# Fitting a helical minibinder to a BrnT family toxin

The target, a BrnT family toxin from Micromonosporaceae, poses a problem of mixed chemistry: its binding site places nonpolar side chains among acidic and basic ones. A partner has to cover greasy surface without stripping water from charges that it cannot pair.

Target sequence: MGNRFSFTDEALGNLEVYAVSPTEVWQALRATHRVIRHLGDDAMVVYATTRRGRRLAVLLAEADHSDNDWDILSARELSDSEAKRYDEAVGRWRTRGGG

The starting design, a 90-residue minibinder: MSDKIYRIYKSAMRELEEKLSPEVREFFKKAVEYFEEKKDGGAYALHELVLYMARIIDDGGKTPSLEELEERFRKAYERAEERRRRRRRR

In silico complex, binder last:
């Protein structure tokens, strides 16, 4: 299911701070194995891996305007501990989806 | 300060309030206040805080260490300062 996403001006600045490219964010948002965490009614964090193996957390909020579904607010690389938890969750998805 | 990220922060705190120790709650309040005063770095630190809180909600309320949060905020602030220096050189 394709959602429409857009970067805010704030997000582009945040990406530079965290050394994440917009291309990597697009890769993460299109990844097959995404883990989604909701923050209340109108925000979520997507955990996913880029094509080259970087594990990212991408912060999304419902778009203020109806042109897109989600605004991208920020993204950063996972810490080692976060990556381990993400890898375990993806492994469970593959195993449960197979069984 | 960005109103959208602040609303998200408040929503996440409502979900976590009963699960966080008083010490951790006070740290989050201090962190928000501290980074709000740093115009170039405050918004980035608040985004980091919100992203970290999302993990706490997912993990059923396990609290982070205060040292880990401080390190993350320090790194975010340093990146924001470096970005500010580069913009001034353009």
């Amino acid at each position: 299911m394709g959602n429409r996403f857009s970067f805010t001006d704030e997000a582009l600045g945040n990406l530079e701070v965290y050394a994440v490219s917009p291309t990597e964010v697009w890769q993460a948002l299109r990844a097959t194995h995404r883990v989604i965490r909701h923050l209340g009614d109108d925000a979520m964090v997507v955990y996913a891996t880029t094509r080259r193996g970087r594990r990212l957390a991408v912060l999304l909020a419902e778009a203020d305007h109806s042109d897109n579904d989600w605004d991208i607010l920020s993204a950063r690389e996972l810490s080692d501990s976060e990556a381990k938890r993400y890898d375990e969750a993806v492994g469970r998805w593959r195993t449960r989806g197979g069984g | 300060m960005s109103d959208k990220i602040y609303r998200i922060y408040k929503s996440a705190m409502r979900e976590l309030e009963e699960k966080l120790s008083p010490e951790v709650r006070e740290f989050f309040k201090k962190a928000v206040e501290y980074f709000e005063e740093k115009k170039d770095g405050g918004a980035y630190a608040l985004h980091e805080l919100v992203l970290y809180m999302a993990r706490i909600i997912d993990d059923g309320g396990k609290t982070p260490s205060l040292e880990e949060l401080e390190e993350r905020f320090r790194k975010a602030y340093e990146r924001a300062e470096e970005r500010r220096r580069r913009r001034r050189r353009r």

All structures and effects here are computed rather than measured, and come from comparing predicted interfaces. Each mutant is made from and judged against the current lead, which at first is the starting design. Target residues are labelled as such; all others belong to the binder.

## I to E at position 8, D to N at 58, R to A at 86

The predicted effect is negative, and the mutant cannot be placed reliably. In the lead, I8 of helix 1 rests against target L39 and A43, loop residue D58 pairs with target R37, and R86 has no steady partner. Putting charge on a nonpolar patch or removing it from a salt bridge could each be responsible.

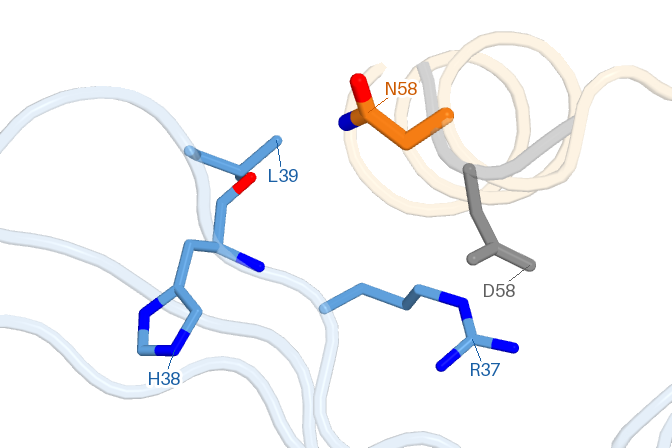
D to N at position 58, overlaid on the lead's pose, with the old side chain gray, the new one orange and target R37, H38 and L39 blue. These views use one predicted model apiece and draw its polar contacts as dashes; the discussion ignores those that don't recur across predictions.

## R to K at positions 55 and 83

Predicted affinity is essentially unchanged, so the lead stays. In helix 3, K55 still meets target E82 but drops the hydrogen bond to target S81. In helix 4, K83 loses the salt bridge to target E16. These arginine bonds appear dispensable.

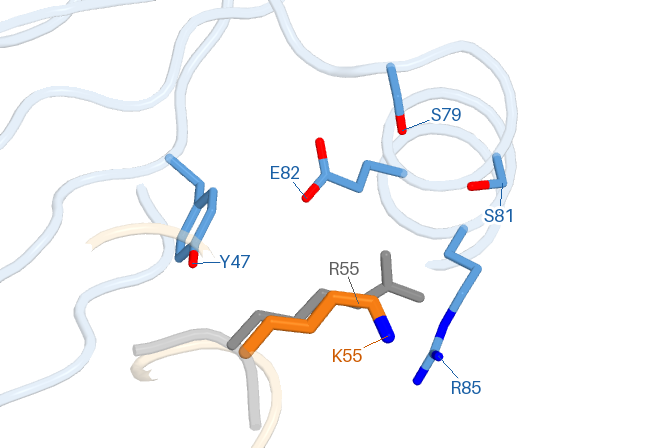
R to K at position 55, beside target S81, E82 and R85.

## S to G at position 2, R to M at 55

This pair is predicted to be neutral and is not kept. S2 only grazes the target. M55 lies against target Y47, E82 and R85, removing a positive charge near that arginine, which may offset the lost hydrogen bond.

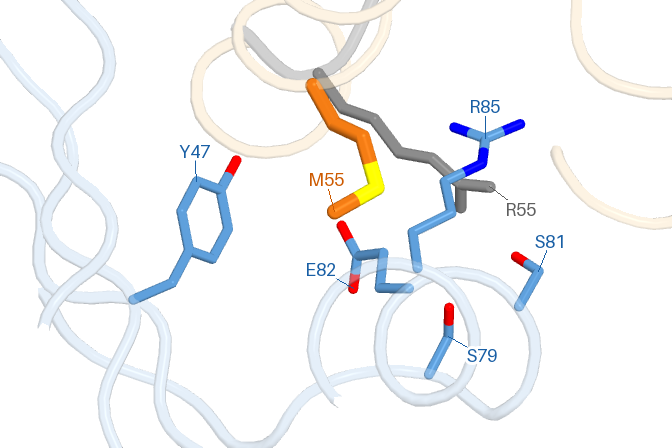
R to M at position 55, with target Y47, E82 and R85.

## K to P at position 4, Y to D at 52

The mutant is predicted to bind worse, with no dependable binding geometry. The lead's K4 bridges to target D64 and D71 and hydrogen-bonds to the backbone of target E62. Proline can do neither, though replacing the peripheral Y52 may also contribute.

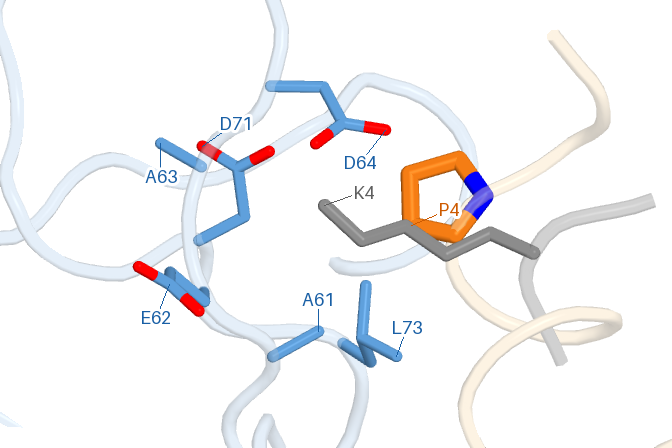
K to P at position 4, near target E62, D64 and D71.

## A to D at position 12, L to F at 51, K to A at 62, R to Y at 72

Predicted affinity decreases, and the binder's placement becomes uncertain. L51 of helix 3 normally nestles among target V45, L59 and R76, where a rigid ring may not fit. D12 could also bring unwelcome charge toward target L39.

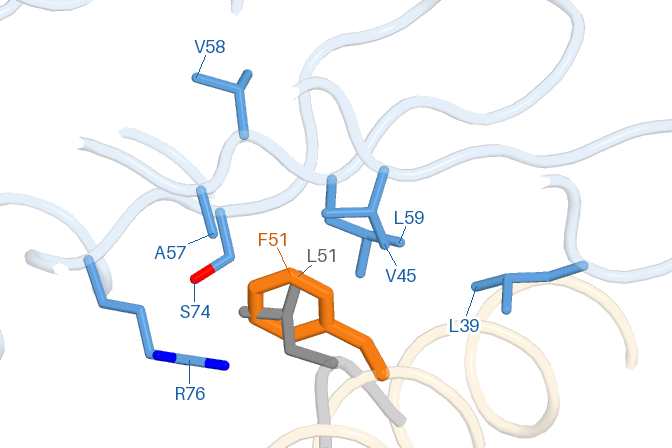
L to F at position 51, among target V45, L59 and R76.

## L to E at position 51, R to T at 55, K to T at 62, R to F at 79

These mutations are predicted to destabilize the complex, leaving no trustworthy contacts to inspect. Glutamate in the largely nonpolar seat of L51 is a plausible cause, since dehydrating a carboxylate is costly even with target R76 nearby.

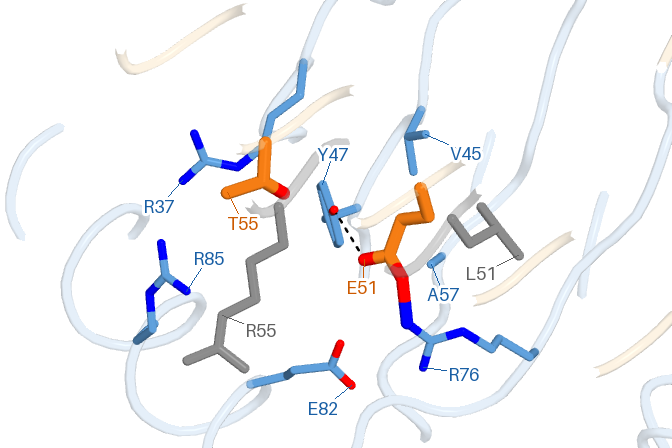
L to E at position 51 and R to T at 55, with target V45, R76 and E82.

## I to F at position 8, Y to S at 44, L to I at 51, A to G at 76

The combination has a negative predicted effect and yields no clear docking arrangement. Positions 8 and 51 stay hydrophobic, so shape may matter there. Alternatively, serine may forfeit Y44's contact with target V17, or glycine may loosen helix 4.

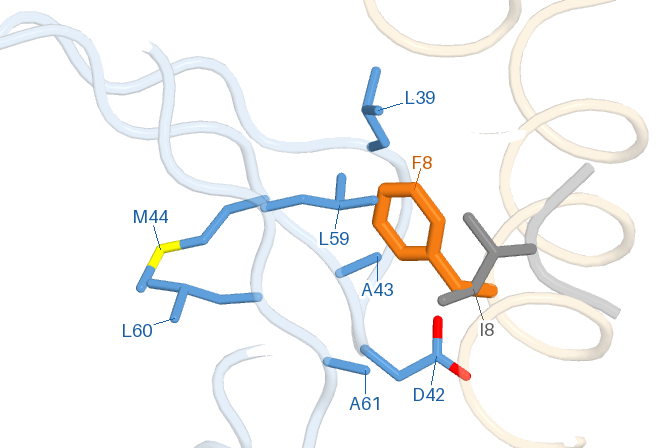
I to F at position 8, near target L39, A43 and L59.

## K to F at position 4, E to I at 48, R to L at 55 and 83

Binding is predicted to be worse, and the complex is poorly defined. Nonpolar replacements cannot reproduce the salt bridges from K4 to target D64 and D71, E48 to target R76, or R83 to target E16. The last of these was lost harmlessly before, so suspicion falls more on the others.

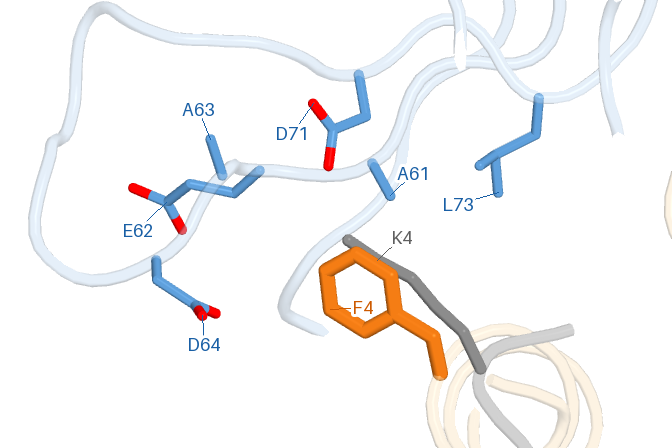
K to F at position 4, beside target D64, D71 and L73.

## H to F at position 47, R to A at 83

Predicted affinity increases, and this mutant becomes the current lead. H47 of helix 3 hydrogen-bonds to target E10, whereas F47 settles among target Y18, L59, S74, A75 and R76. Burying a nonpolar ring between the target's helix and strands plausibly outweighs the lost bond.

The credit may be shared. A83 gives up a salt bridge but still touches target V17, and M1 gains contacts with target T8, E10 and A11.

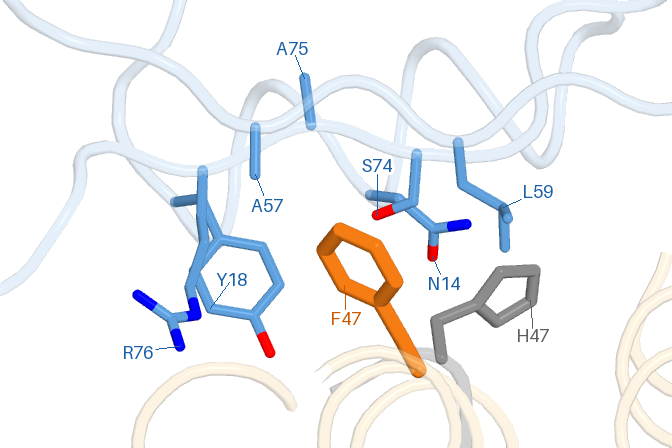
H to F at position 47, among target Y18, L59, S74 and R76.

## A to E at position 54, A to P at 80

The predicted effect is negative. E54 gains a salt bridge to target R37 and a hydrogen bond to target Y47, but V50 loses contact with target L59. Proline, which lacks a backbone amide hydrogen, may also disturb helix 4. New bonds alone do not ensure a better design.

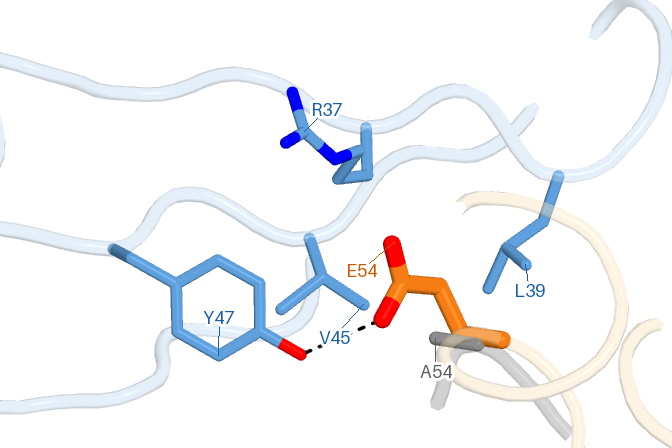
A to E at position 54, with target R37, L39 and Y47.

## I to L at position 5, V to I at 50, L to R at 51, A to G at 54

Predicted affinity decreases sharply, and no convincing complex emerges. In this lead, L51 contacts target V45, A57 and R76. Arginine would bring positive charge into nonpolar surroundings beside another arginine, while glycine may weaken helix 3.

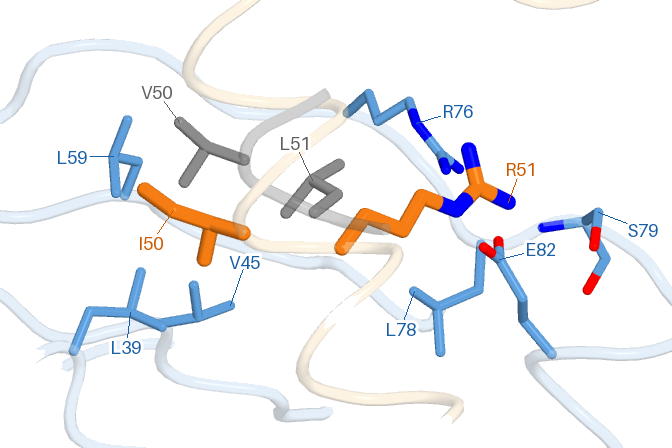
L to R at position 51 and V to I at 50, overlaid on the lead's pose near target V45, L59 and R76.

## E to Y at position 48, R to Y at 72

This mutant is predicted to bind far worse, with its orientation unresolved. The lead's E48 hydrogen-bonds to target Y18 and pairs with target R76, while R72 sits near that same positive charge. Losing the carboxylate seems the likelier cause, although tyrosine at 72 is not cleared.

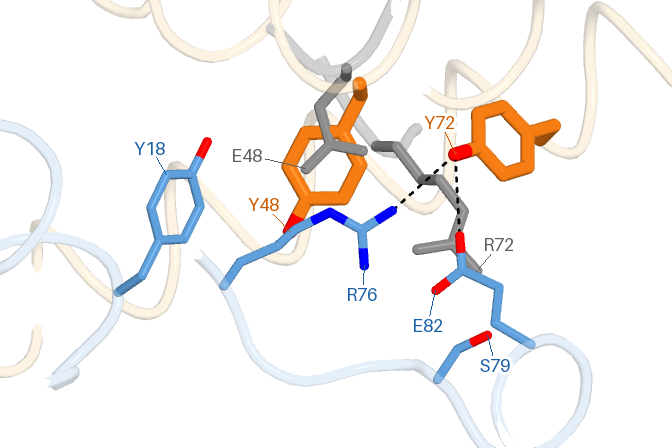
E to Y at position 48 and R to Y at 72, with target Y18, R76 and E82.

## F to L at position 47, R to L at 72, A to D at 83

Together these are predicted to destabilize the complex. L47 still reaches target Y18, L59 and S74 but not target A75 or R76, suggesting that it underfills the pocket. L72 finds no steady partner, and D83 sets a charge against nonpolar target V17.

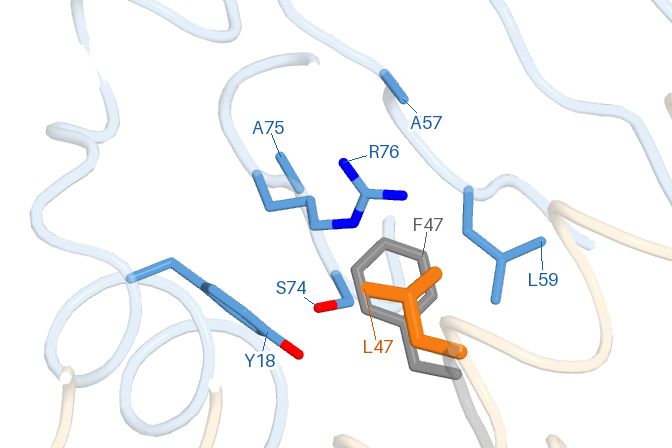
F to L at position 47, among target Y18, L59, A75 and R76.

## Y to A at position 44, I to L at 57, A to S at 83

The predicted effect is positive, and all three mutations enter the current lead. Y44 of helix 3 leans on target N14 and V17; A44 instead meets target Y18 and hydrogen-bonds to it through the backbone. A smaller side chain may allow a closer approach. L57 and S83 only brush the target, though their share is not isolated.

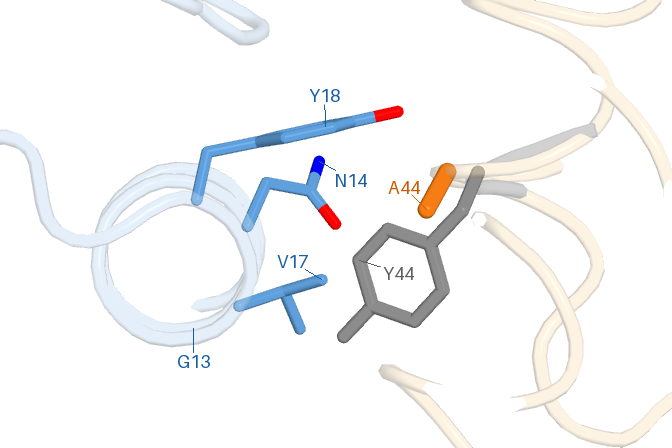
Y to A at position 44, near target N14, V17 and Y18.

## I to V at position 8, V to I at 50, S to A at 83

The mutant is predicted to bind better and takes over as the current lead. V8 keeps target A43 but releases target L39 and L59, while the larger I50 stays on target L59. Restored A83 rests on target V17, and R79 shifts to target Y18. Redistributing nonpolar bulk may improve the fit.

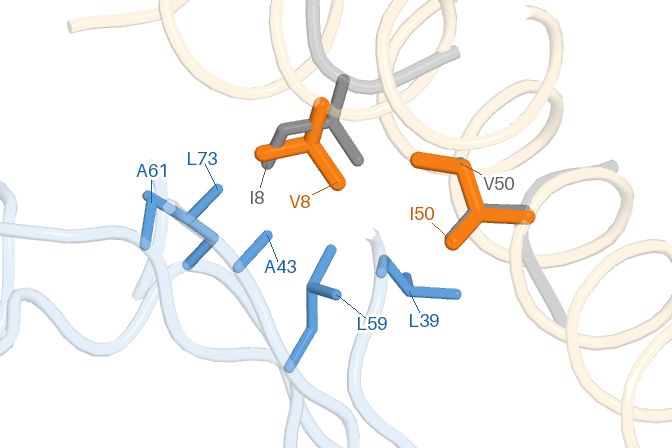
I to V at position 8 and V to I at 50, with target L39, A43 and L59.

## K to N at position 4, V to L at 8, D to V at 58

The predicted effect is strongly negative, with no credible placement. Neutral side chains cannot sustain the salt bridges from K4 to target D71 and D58 to target R37, and leucine may fit poorly against target A43.

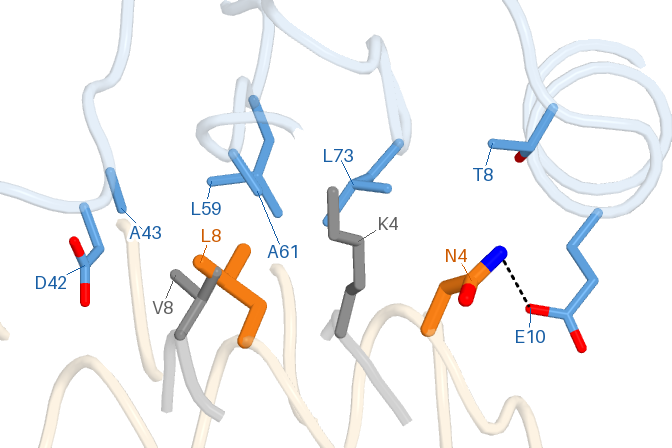
K to N at position 4 and V to L at 8, near target A43, A61 and L73.

## M to Q at position 13, R to A at 25, R to D at 55, F to L at 73

This set is predicted to stabilize the complex and becomes the current lead. D55 removes a like-charge pairing with target R85 but creates one with target E82. Meanwhile, R72 gains a salt bridge to target E82 while approaching target R76. The other mutated positions make no steady target contact, so the contacts explain the gain only partly.

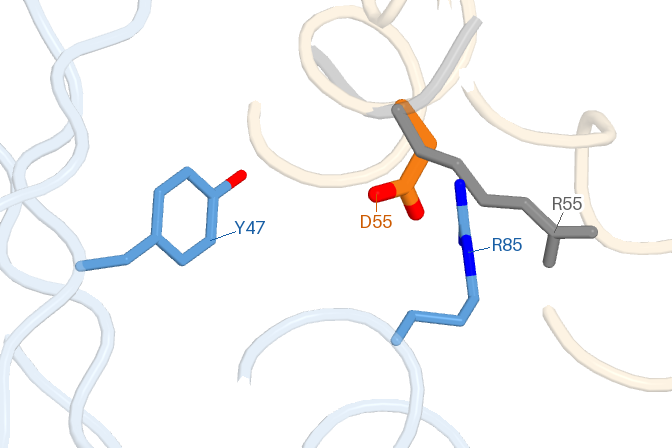
R to D at position 55, with target Y47 and R85.

## E to A at position 15, E to L at 36, F to R at 47

Predicted affinity decreases greatly, and the binder shifts. R47 leaves the phenylalanine's pocket to bond with target E10 and N14, while I5 loses target L59 and R72 loses target E82. Positions 15 and 36 have little or no target contact, so the vacated pocket is the likeliest explanation.

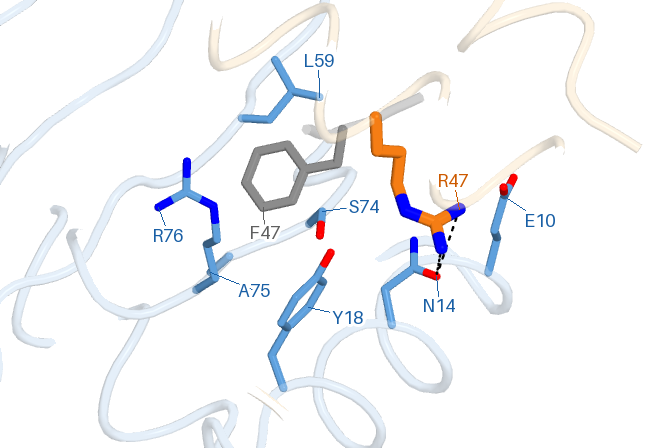
F to R at position 47, with target E10, N14, Y18 and L59.

## What this target wants from a binder

The best design is the lead that introduced D55, and it is predicted to bind far better than the start. It carries the new residues V8, Q13, A25, A44, F47, I50, D55, L57, L73 and A83.

Final sequence: MSDKIYRVYKSAQRELEEKLSPEVAEFFKKAVEYFEEKKDGGAAALFELILYMADILDDGGKTPSLEELEERLRKAYERAEEARRRRRRR

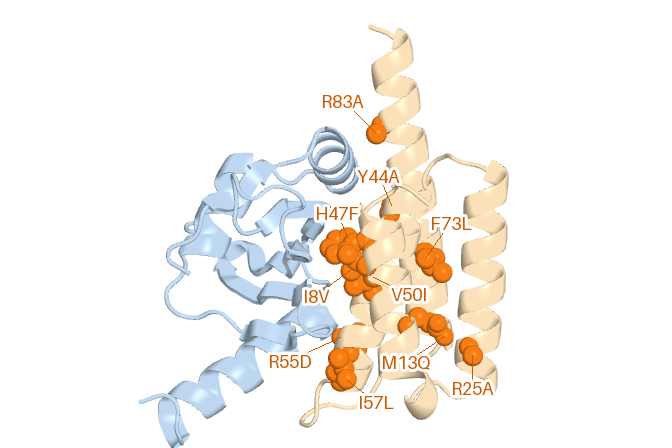
The final complex, with the target pale blue, the binder pale orange and side chains that differ from the start as orange spheres.

Because the mutations came in groups, preferences at single positions remain inferences. The predictions favor a nonpolar center: phenylalanine at 47 between target Y18, L59 and R76, leucine at 51 on target V45, isoleucines at 5 and 50 on target L59, and a compact valine at 8 on target A43. Alanine suits positions 44 and 83, which face the target's helix.

Around that center, they favor complementary charges: K4 with target D64 and D71, E48 with target R76, D58 with target R37 and R85, and R72 with target E82. Position 55 accepts varied chemistry. The predictions argue against charge at 8, 47 or 51, reshaping L51, removing those surrounding salt bridges, and placing proline or glycine within the helices.